Student: The target is a gamma-glutamylcyclotransferase from Comamonadaceae, and the site mixes greasy methionine, valine and leucine side chains with arginines, aspartates and serines. How does a nanobody cover the nonpolar surface while satisfying the polar groups around it?

Target sequence: MPEGLQRYVFVYGTLRRSGRNDINRLEPTPQFIGMGAVRGRLYHIDWYPGLTLGSDEAVDVVGEVYAIEPALEALLDGYEGIESGLDSEYFKRDLEIDVDGRAYPCLVYEANPAFVRGKTLIGHGDWILFSSGANSIS

Starting nanobody: EVQLVESGGGQVETGGSLRLSCQASGSTSNIYGMAWFRQRPGKEREFVATIYWYASLHTYGSSVKGRFTISRDNAKSTVYLQMNSLKPEDTAVYYCYALKGKDNSWGQGTQVTVSS

Computed backbone of the complex, before any changes:
């Protein structure tokens, strides 16, 4: 029951620790749970990435899981453009993500496929590694 | 300030094995993971493997998956790359890289040469 009321988010892009929009600088302050991965494709859109889910050409897309309060979720929804409807750049998804052997029910912001068309895949699946100047695309 | 020292490079025949080490020293408290990259002759630097402190999560480049294993000594700031079934195309300078945020924390590299 209590864990069914707790909200978690999986962040894989600019919201990650040391990212441009590091979630730890937002209020209400999130609680870091740990690192995990989702199967999918990570695209280099611009100064930010996009994750699309599914098995085709999938890699382990690395991210961080945080426990968040509802007010922070609302802020993130606005930030990701969710409130603009089905033509938004991102969509909300619910996924179970393993962190050190325990499954967490996480909110994930999946990129709209229209926004990743023609964009370069980040083959190792780690936005922070890519954006920090480790210029390996494989 | 983080200093990274690679070791374990050398020459080996096709099919052989090598174990690379990367020891971090200095201000290591902000490191949350480490990666190996390599630069083959005439090629751009490419991703090899990553390990993260906060999870049992290891990732590998497609060309090395199943042959290379990244690991960490729990008591040390040392990361290893076990390289098995080596091929001539694995010849490269291997660099370790500390995941520490915006700073680029590269080691100086260690040469691996795989002879046919």
């Amino acid at each position: 029951m209590p864990e069914g009321l707790q909200r978690y988010v999986f962040v894989y892009g600019t919201l990650r620790r040391s990212g441009r929009n590091d979630i730890n600088r937002l209020e209400p302050t999130p609680q870091f749970i740990g690192m995990g991965a989702v199967r999918g494709r990570l695209y280099h859109i611009d100064w930010y990435p996009g994750l699309t889910l599914g098995s085709d050409e999938a890699v382990d897309v690395v991210g961080e899981v945080y426990a968040i309060e509802p007010a922070l979720e609302a802020l993130l929804d606005g930030y990701e453009g969710i409130e603009s409807g089905l033509d938004s750049e991102y969509f909300k998804r619910d996924l179970e993500i393993d962190v050190d052997g325990r499954a967490y029910p996480c909110l994930v912001y999946e990129a709209n496929p229209a926004f990743v068309r023609g964009k370069t895949l980040i083959g190792h699946g780690d936005w922070i590694l890519f954006s920090s100047g480790a210029n390996s695309i494989s | 300030e983080v200093q990274l020292v690679e070791s374990g490079g050398g020459q080996v025949e096709t099919g052989g094995s090598l174990r690379l080490s990367c020891q971090a020293s200095g201000s290591t408290s902000n490191i949350y993971g480490m990666a190996w990259f390599r630069q083959r002759p005439g090629k751009e630097r490419e991703f090899v493997a990553t390990i993260y402190w906060y999870a049992s999560l290891h990732t590998y480049g497609s060309s090395v998956k199943g042959r290379f294993t990244i690991s960490r000594d729990n008591a040390k700031s040392t990361v290893y790359l076990q390289m098995n079934s080596l091929k001539p195309e694995d010849t490269a300078v291997y660099y370790c890289y500390a995941l520490k945020g915006k700073d680029n924390s590269w080691g100086q590299g260690t040469q691996v040469t795989v002879s046919s």

Tutor: We can judge each change against the reference, meaning the best design so far. All structures and outcomes here are computed predictions, not laboratory measurements. Numbering runs sequentially along each chain, without an antibody scheme.

Student: In the binder's CDR2, Tyr52 lies against target Met35 and Val62 and hydrogen-bonds to Asp126. Ser56 makes a backbone hydrogen bond with target Asp100, Leu57 meets Val62, and Thr59 grazes the surface. Does combining Y52F, S56E, L57H and T59E strengthen binding?

Tutor: No, predicted binding weakens, and no reliable pose emerges. Losing the tyrosine hydroxyl or adding acids near target aspartates could be responsible.

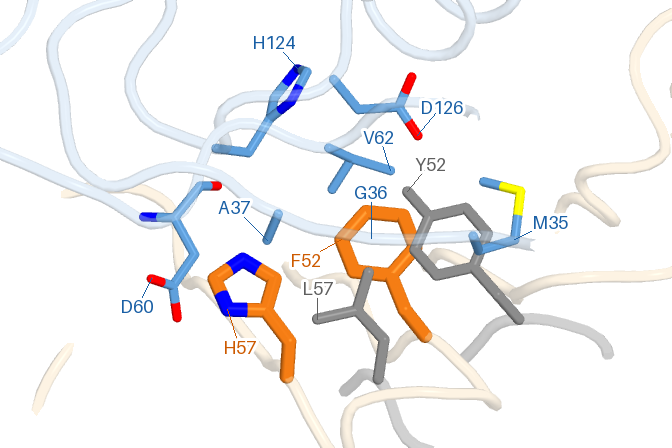
Y52F and L57H near target Met35, Val62 and Asp126, with old side chains gray, new ones orange and target residues blue. Each close-up shows one of several predicted models, with close polar atoms joined by dashes; the text follows the consensus of the predictions, so the two can differ.

Student: Would you expect L57R alone, replacing the leucine against target Val62, to loosen the hold?

Tutor: Yes, the modelled hold loosens, and the binder's placement is uncertain. A long, charged side chain probably suits this nonpolar spot poorly.

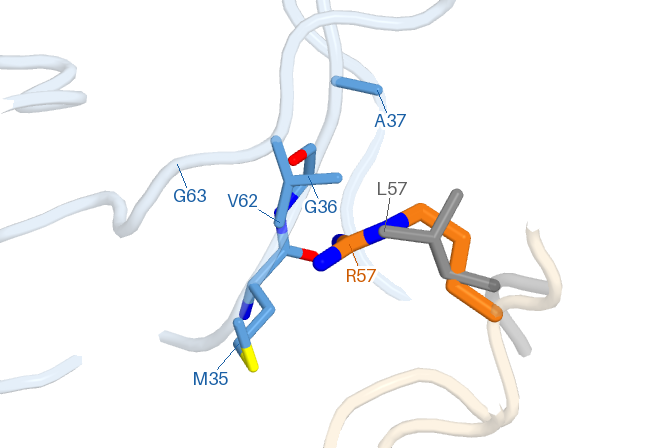
L57R, overlaid on the earlier pose, near target Met35, Gly36 and Val62.

Student: Binder Tyr54 and Ala55 both rest on target Met35. Answer with up, down or flat: how do Y54G and A55S affect binding?

Tutor: Up, by a large predicted margin, and this becomes the reference. Gly54 only brushes target Asp100, while Ser55 stays on Met35. Binder Leu57 gains target Met35 and Gly36, and binder Lys65 forms a salt bridge with target Asp60. Shedding the ring may let the loop settle better, though neither change is tested alone.

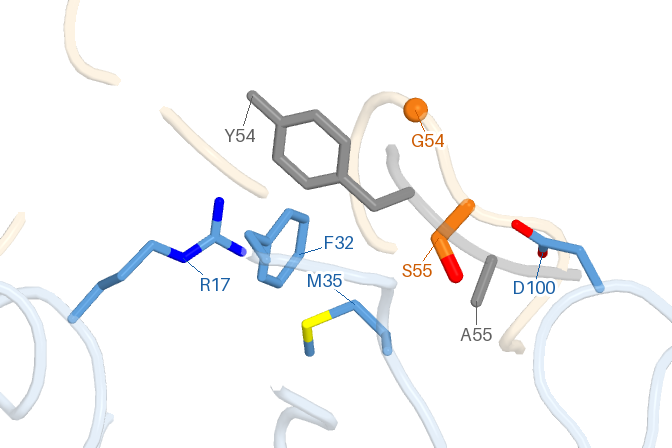
Y54G and A55S near target Met35 and Asp100.

Student: Ser55 now sits on target Met35. Up, down or flat after S55V?

Tutor: Sharply down, in the prediction. Valine still touches Met35, but binder Leu57 loses it. The Lys65 salt bridge also goes, as does binder Tyr97's bond to the backbone of target Ser132. A branched side chain here may disturb how the binder seats.

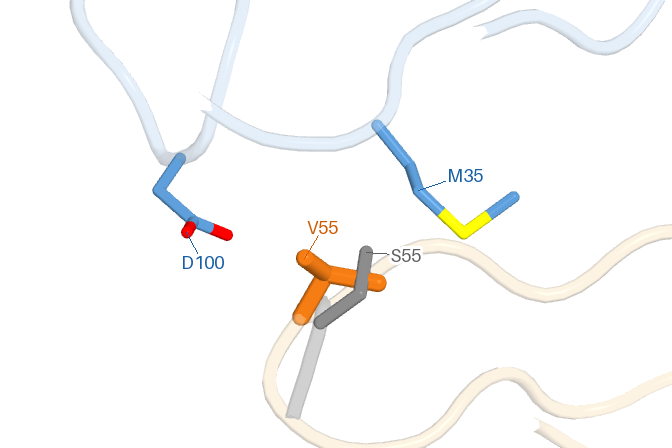
S55V near target Met35 and Asp100.

Student: Thr50, in CDR2, just reaches target Leu129. Does T50D bring stronger binding?

Tutor: No, computed binding is far weaker, with no dependable pose. Burying a charge beside leucine, with target Asp126 nearby, is likely costly.

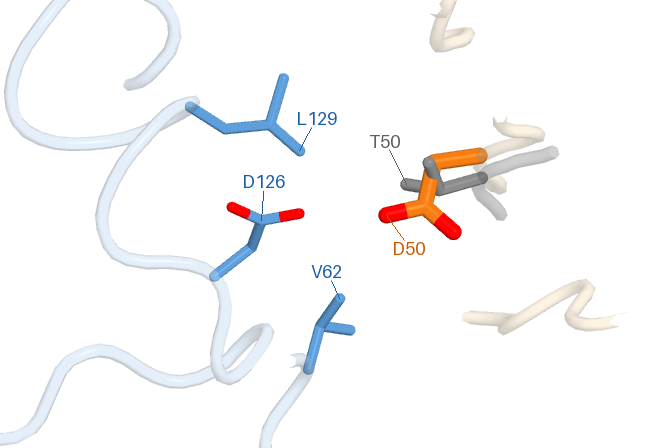
T50D near target Val62, Asp126 and Leu129.

Student: Binder Gly54 skims target Asp100, Leu57 covers Met35, Gly36 and Val62, and Thr59 skims Asp60 and Val62. In CDR3, Leu99 meets target Leu129. Would G54S, L57V, T59L and L99D loosen the hold?

Tutor: Yes, it is predicted to loosen. The pose shifts: Asp99 pairs with target Arg17 and Leu59 leans on target Asp60 and Val62, but Val57 misses Met35. Binder Ser56 loses its bonds to target Asp100, and Lys65 its salt bridge. The new contacts apparently cannot repay the losses.

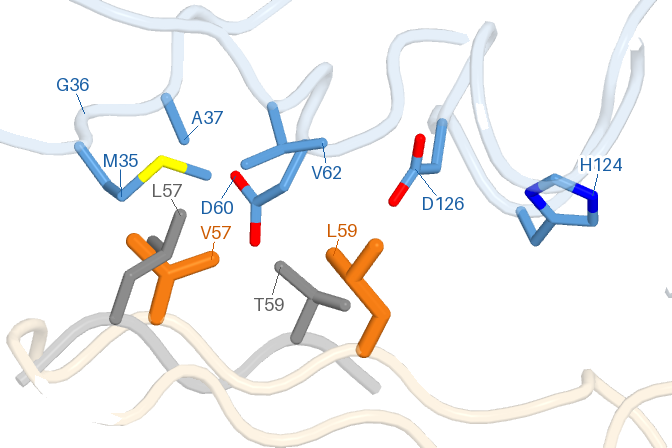
L57V and T59L near target Gly36, Ala37, Asp60 and Val62.

Student: Tyr32, in CDR1, touches target Ile128, and Tyr52 engages target Met35, Val62 and Asp126. Binder Gly54 and Asp103 make only glancing contact. Is binding up, down or flat with Y32I, Y52M, G54N and D103Q?

Tutor: Far down, by prediction, and no convincing complex forms. Losing Tyr52's ring and hydroxyl is a plausible cause, but the other changes may contribute.

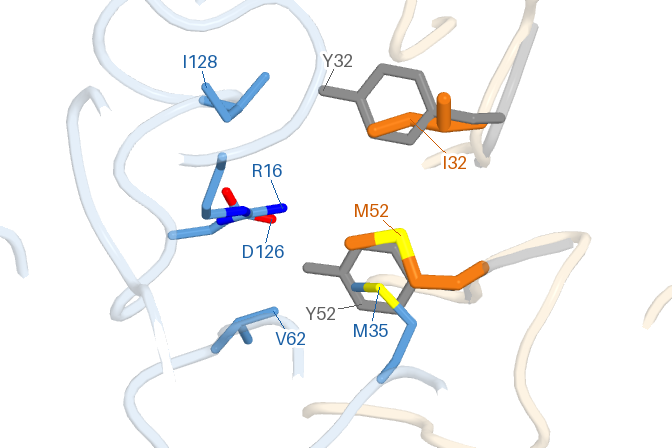
Y52M and Y32I, overlaid on the earlier pose, near target Met35, Asp126 and Ile128.

Student: Binder Tyr52 and Leu57 share target Met35 and Val62, and Ser56 bonds to target Asp100. Tyr97, in CDR3, covers target Leu129 and Ala134 and bonds to Ser132. Up, down or flat after Y52R, S56D, L57I and Y97N?

Tutor: Predicted binding falls steeply, leaving no trustworthy pose. Replacing both tyrosines probably strips packing from both nonpolar patches at once.

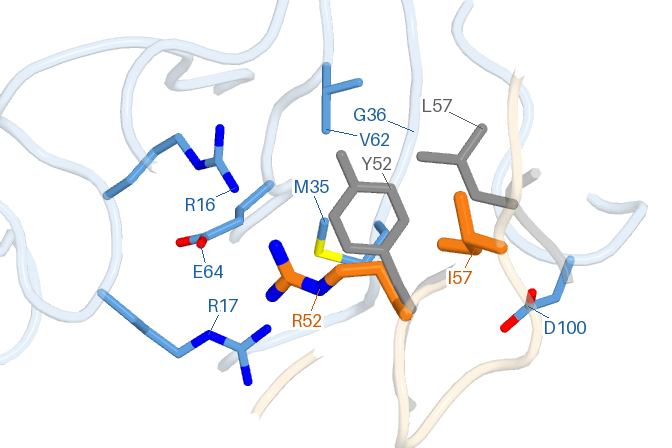
Y52R and L57I, overlaid on the earlier pose, near target Arg16, Met35 and Val62.

Student: Does Y52E alone, replacing the tyrosine that spans target Met35, Val62 and Asp126, improve on the reference?

Tutor: No, expected binding is much weaker, and the pose is unresolved. Tyr52 thus appears important in itself. Glutamate offers no ring for Met35 and may repel Asp126.

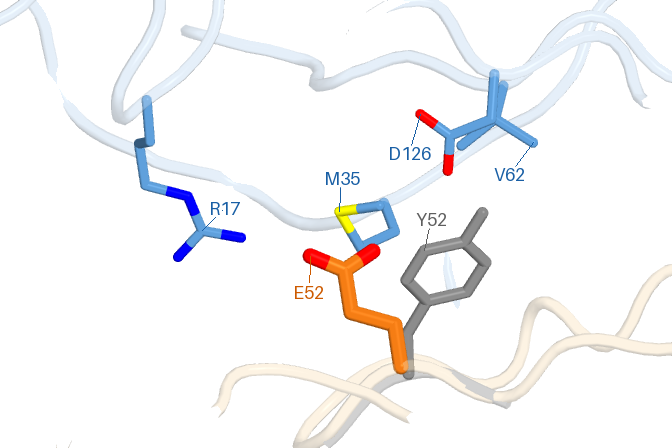
Y52E, overlaid on the earlier pose, near target Met35, Val62 and Asp126.

Student: Would S55D, at the serine against target Met35, loosen the hold?

Tutor: No, the predicted hold is about the same, so Ser55 stays. Asp55 keeps Met35 and forms a salt bridge with target Arg17, while binder Tyr52 gains a bond to target Arg16 and leaves Val62. The charge pair may only offset the cost of shedding water.

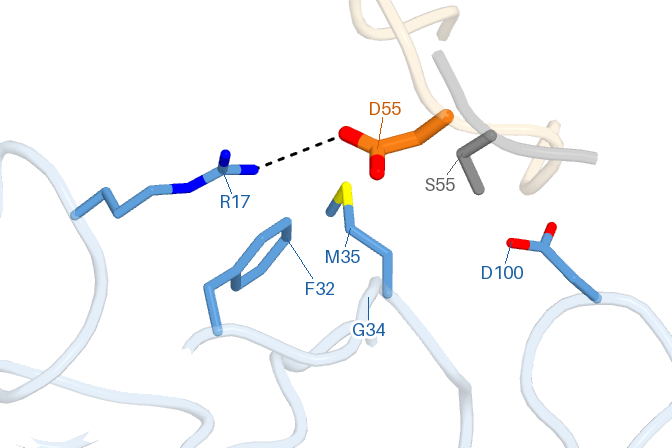
S55D near target Arg17 and Met35.

Student: Binder Leu99 rests on target Leu129. Does L99I send binding up, down or leave it flat?

Tutor: Up in the prediction, giving a new reference. Ile99 keeps Leu129, although binder Phe37 loses it. Binder Tyr32 now lies against target Arg17 and bonds to its backbone, and Tyr52 bonds to target Arg16. Moving the branch point may adjust the fit toward that arginine loop.

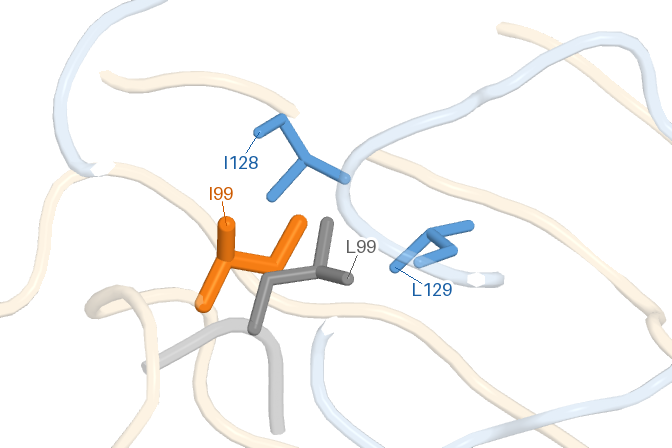
L99I near target Ile128 and Leu129.

Student: Gly101, in CDR3, grazes target Ser18 and Ser132. Up, down or flat after G101L?

Tutor: Modelled binding drops greatly. Leucine contacts Ser18, but the new tyrosine bonds to target Arg16 and Arg17 disappear. Its bulk may hold that loop away.

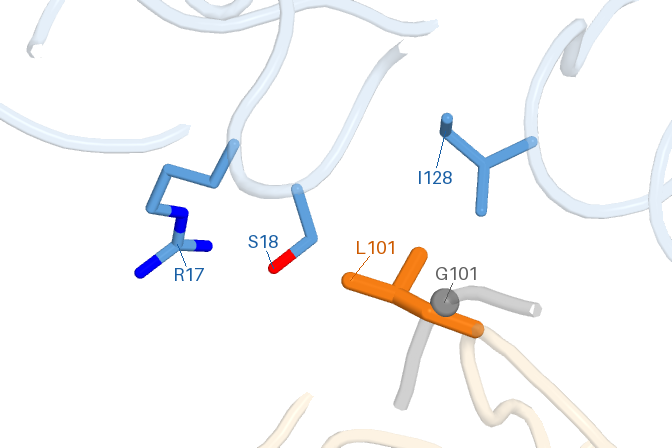
G101L near target Arg17, Ser18 and Ile128.

Student: Binder Lys100 hardly reaches target Ser18. Does K100F strengthen binding?

Tutor: No, it is predicted to weaken. Phenylalanine finds no lasting partner. Binder Phe37 regains target Leu129, but Tyr52's bond to target Arg16 and Lys65's salt bridge are lost, suggesting an indirect effect through loop shape.

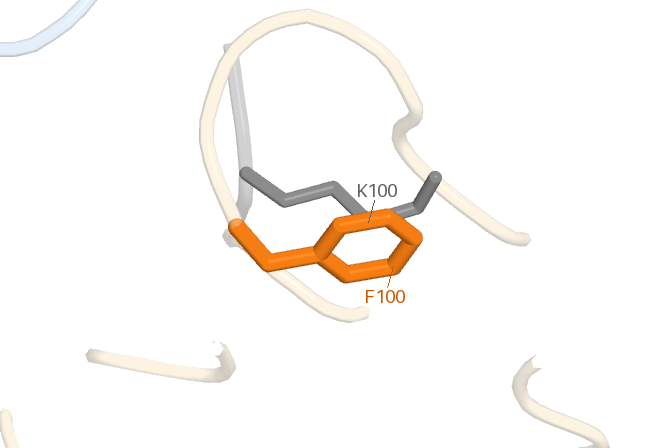
K100F, with no target residue close enough to draw.

Student: Binder Ser56 bonds to target Asp100. In CDR3, Lys100 and Gly101 brush target Ser18, and Asp103 has no steady partner. Would S56T, K100S, G101T and D103G loosen the hold?

Tutor: No, the computed hold tightens, and all four carry forward. Thr56 keeps the bonds to target Asp100 and adds packing, plausibly through its methyl group. Ser100 makes a backbone hydrogen bond with target Ser18, and binder Asn104 bonds to target Ser132. Thr101 and Gly103 contact little or nothing. The credit belongs to the group.

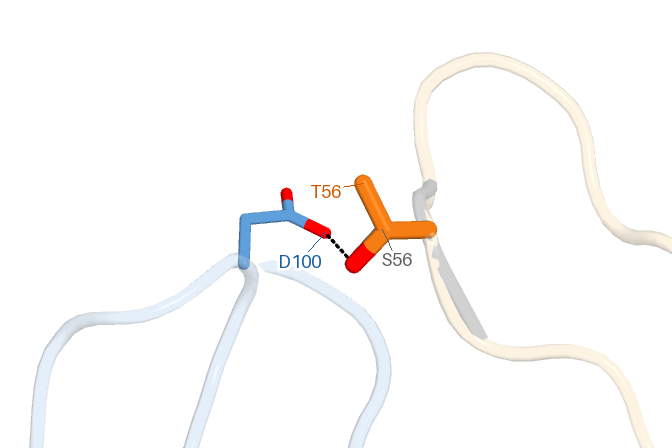
S56T beside target Asp100.

Student: Binder Tyr32 now engages target Arg17 and Ser18, while Trp53 in CDR2 has no consistent contact. Up, down or flat: how do Y32T and W53I affect binding?

Tutor: Down, as modelled. Neither new residue holds on to the target, and binder Tyr52 trades target Arg16 for Val62. Threonine is probably too short to reach the arginine loop, though losing Trp53 may also matter.

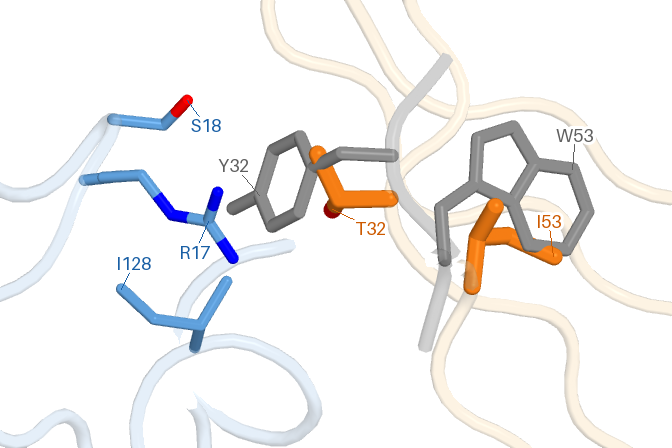
Y32T and W53I with target Arg17, Ser18 and Ile128.

Student: Binder Ala35, Tyr97 and Ile99 all meet target Leu129, and Ser55 meets target Met35. Up, down or flat after A35L, S55R, Y97D and I99L?

Tutor: Far down in predicted binding, with no credible pose. Putting an acid in place of the ring beside Leu129 is a likely contributor, and I99L undoes an earlier gain.

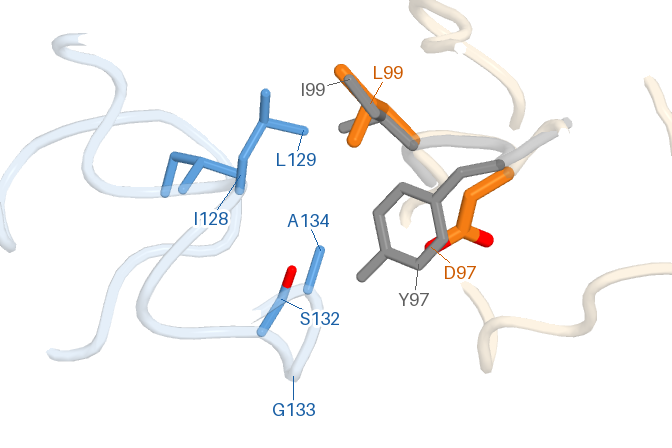
Y97D and I99L, overlaid on the earlier pose, near target Leu129, Ser132 and Ala134.

Student: Binder Gly54 skims target Asp100. Tyr97 covers target Leu129 and Ala134 and bonds to Ser132's side chain and backbone. Do G54L and Y97F give stronger binding?

Tutor: No, predicted binding weakens. Phe97 keeps the packing without the bonds, Leu54 still only skims, and binder Thr56 loses its packing against target Asp100. The missing hydroxyl, the added bulk at 54, or both could explain it.

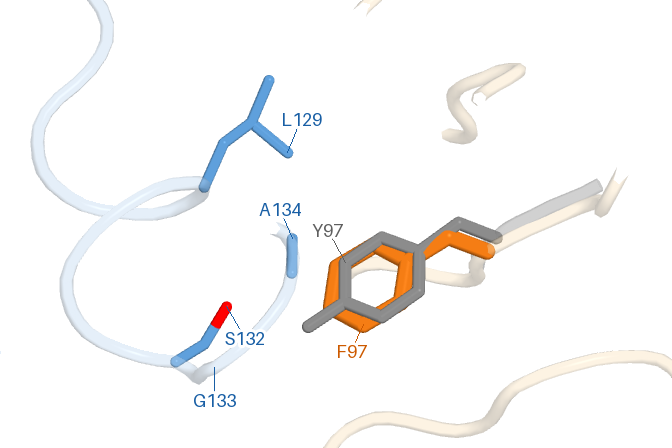
Y97F near target Leu129, Ser132 and Ala134.

Student: Would Y97H alone, replacing that same tyrosine, loosen the hold?

Tutor: Yes, the modelled hold loosens. Histidine keeps a bond to target Ser132 but loses the backbone bond and the packing against Leu129 and Ala134. Tyrosine seems suited because it supplies both a broad ring and a hydroxyl.

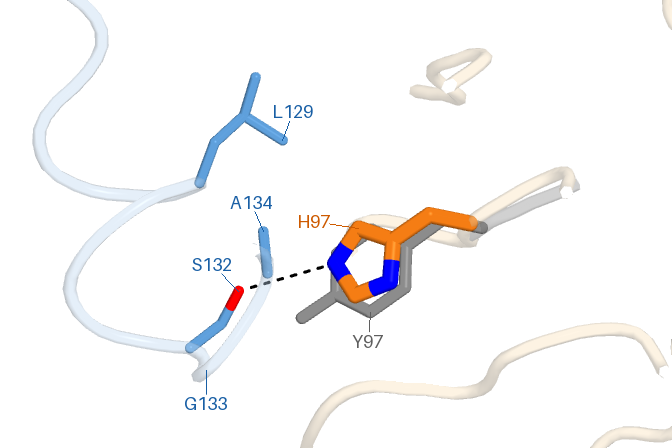
Y97H near target Leu129, Ser132 and Ala134.

Student: Which design is best overall?

Tutor: The one carrying Y54G, A55S, S56T, L99I, K100S, G101T and D103G. It is predicted to bind far better than the start, with a confidently modelled interface.

Final sequence: EVQLVESGGGQVETGGSLRLSCQASGSTSNIYGMAWFRQRPGKEREFVATIYWGSTLHTYGSSVKGRFTISRDNAKSTVYLQMNSLKPEDTAVYYCYAISTKGNSWGQGTQVTVSS

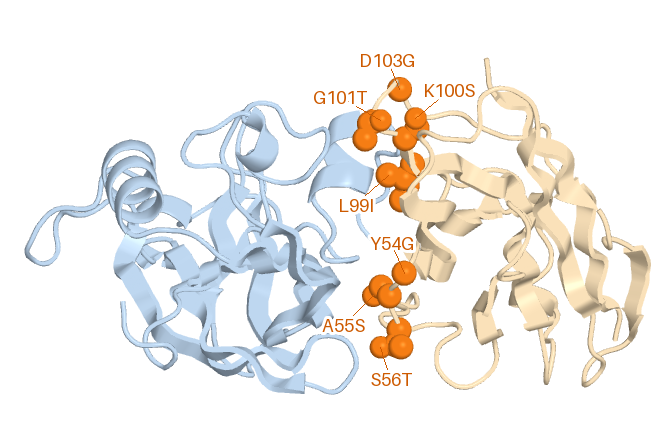
The final complex, with the target pale blue, the binder pale orange and side chains that differ from the start as orange spheres.

Student: So what does this target want from a binder?

Tutor: The predictions favor covering two nonpolar patches and hydrogen-bonding around their edges. At target Met35, they favor binder Tyr52, whose hydroxyl can reach target Arg16 and Asp126, together with nonpolar Leu57. Small residues at 54 and 55 help as a pair, and Thr56 engages target Asp100.

Around target Leu129 and Ala134, they favor Tyr97, which also bonds to target Ser132, and isoleucine over leucine at 99. Binder Ala35 and framework Phe37, Phe47 and Trp106 complete that surface. Binder Tyr32 and Ser100 supply hydrogen bonds to the target's Arg17 and Ser18 loop.

They disfavor acids at binder positions 50 and 52, arginine at 57, valine at 55, histidine at 97, and large greasy side chains at 100 and 101. A new salt bridge or packing contact need not improve predicted binding, so check what each change costs elsewhere in the interface.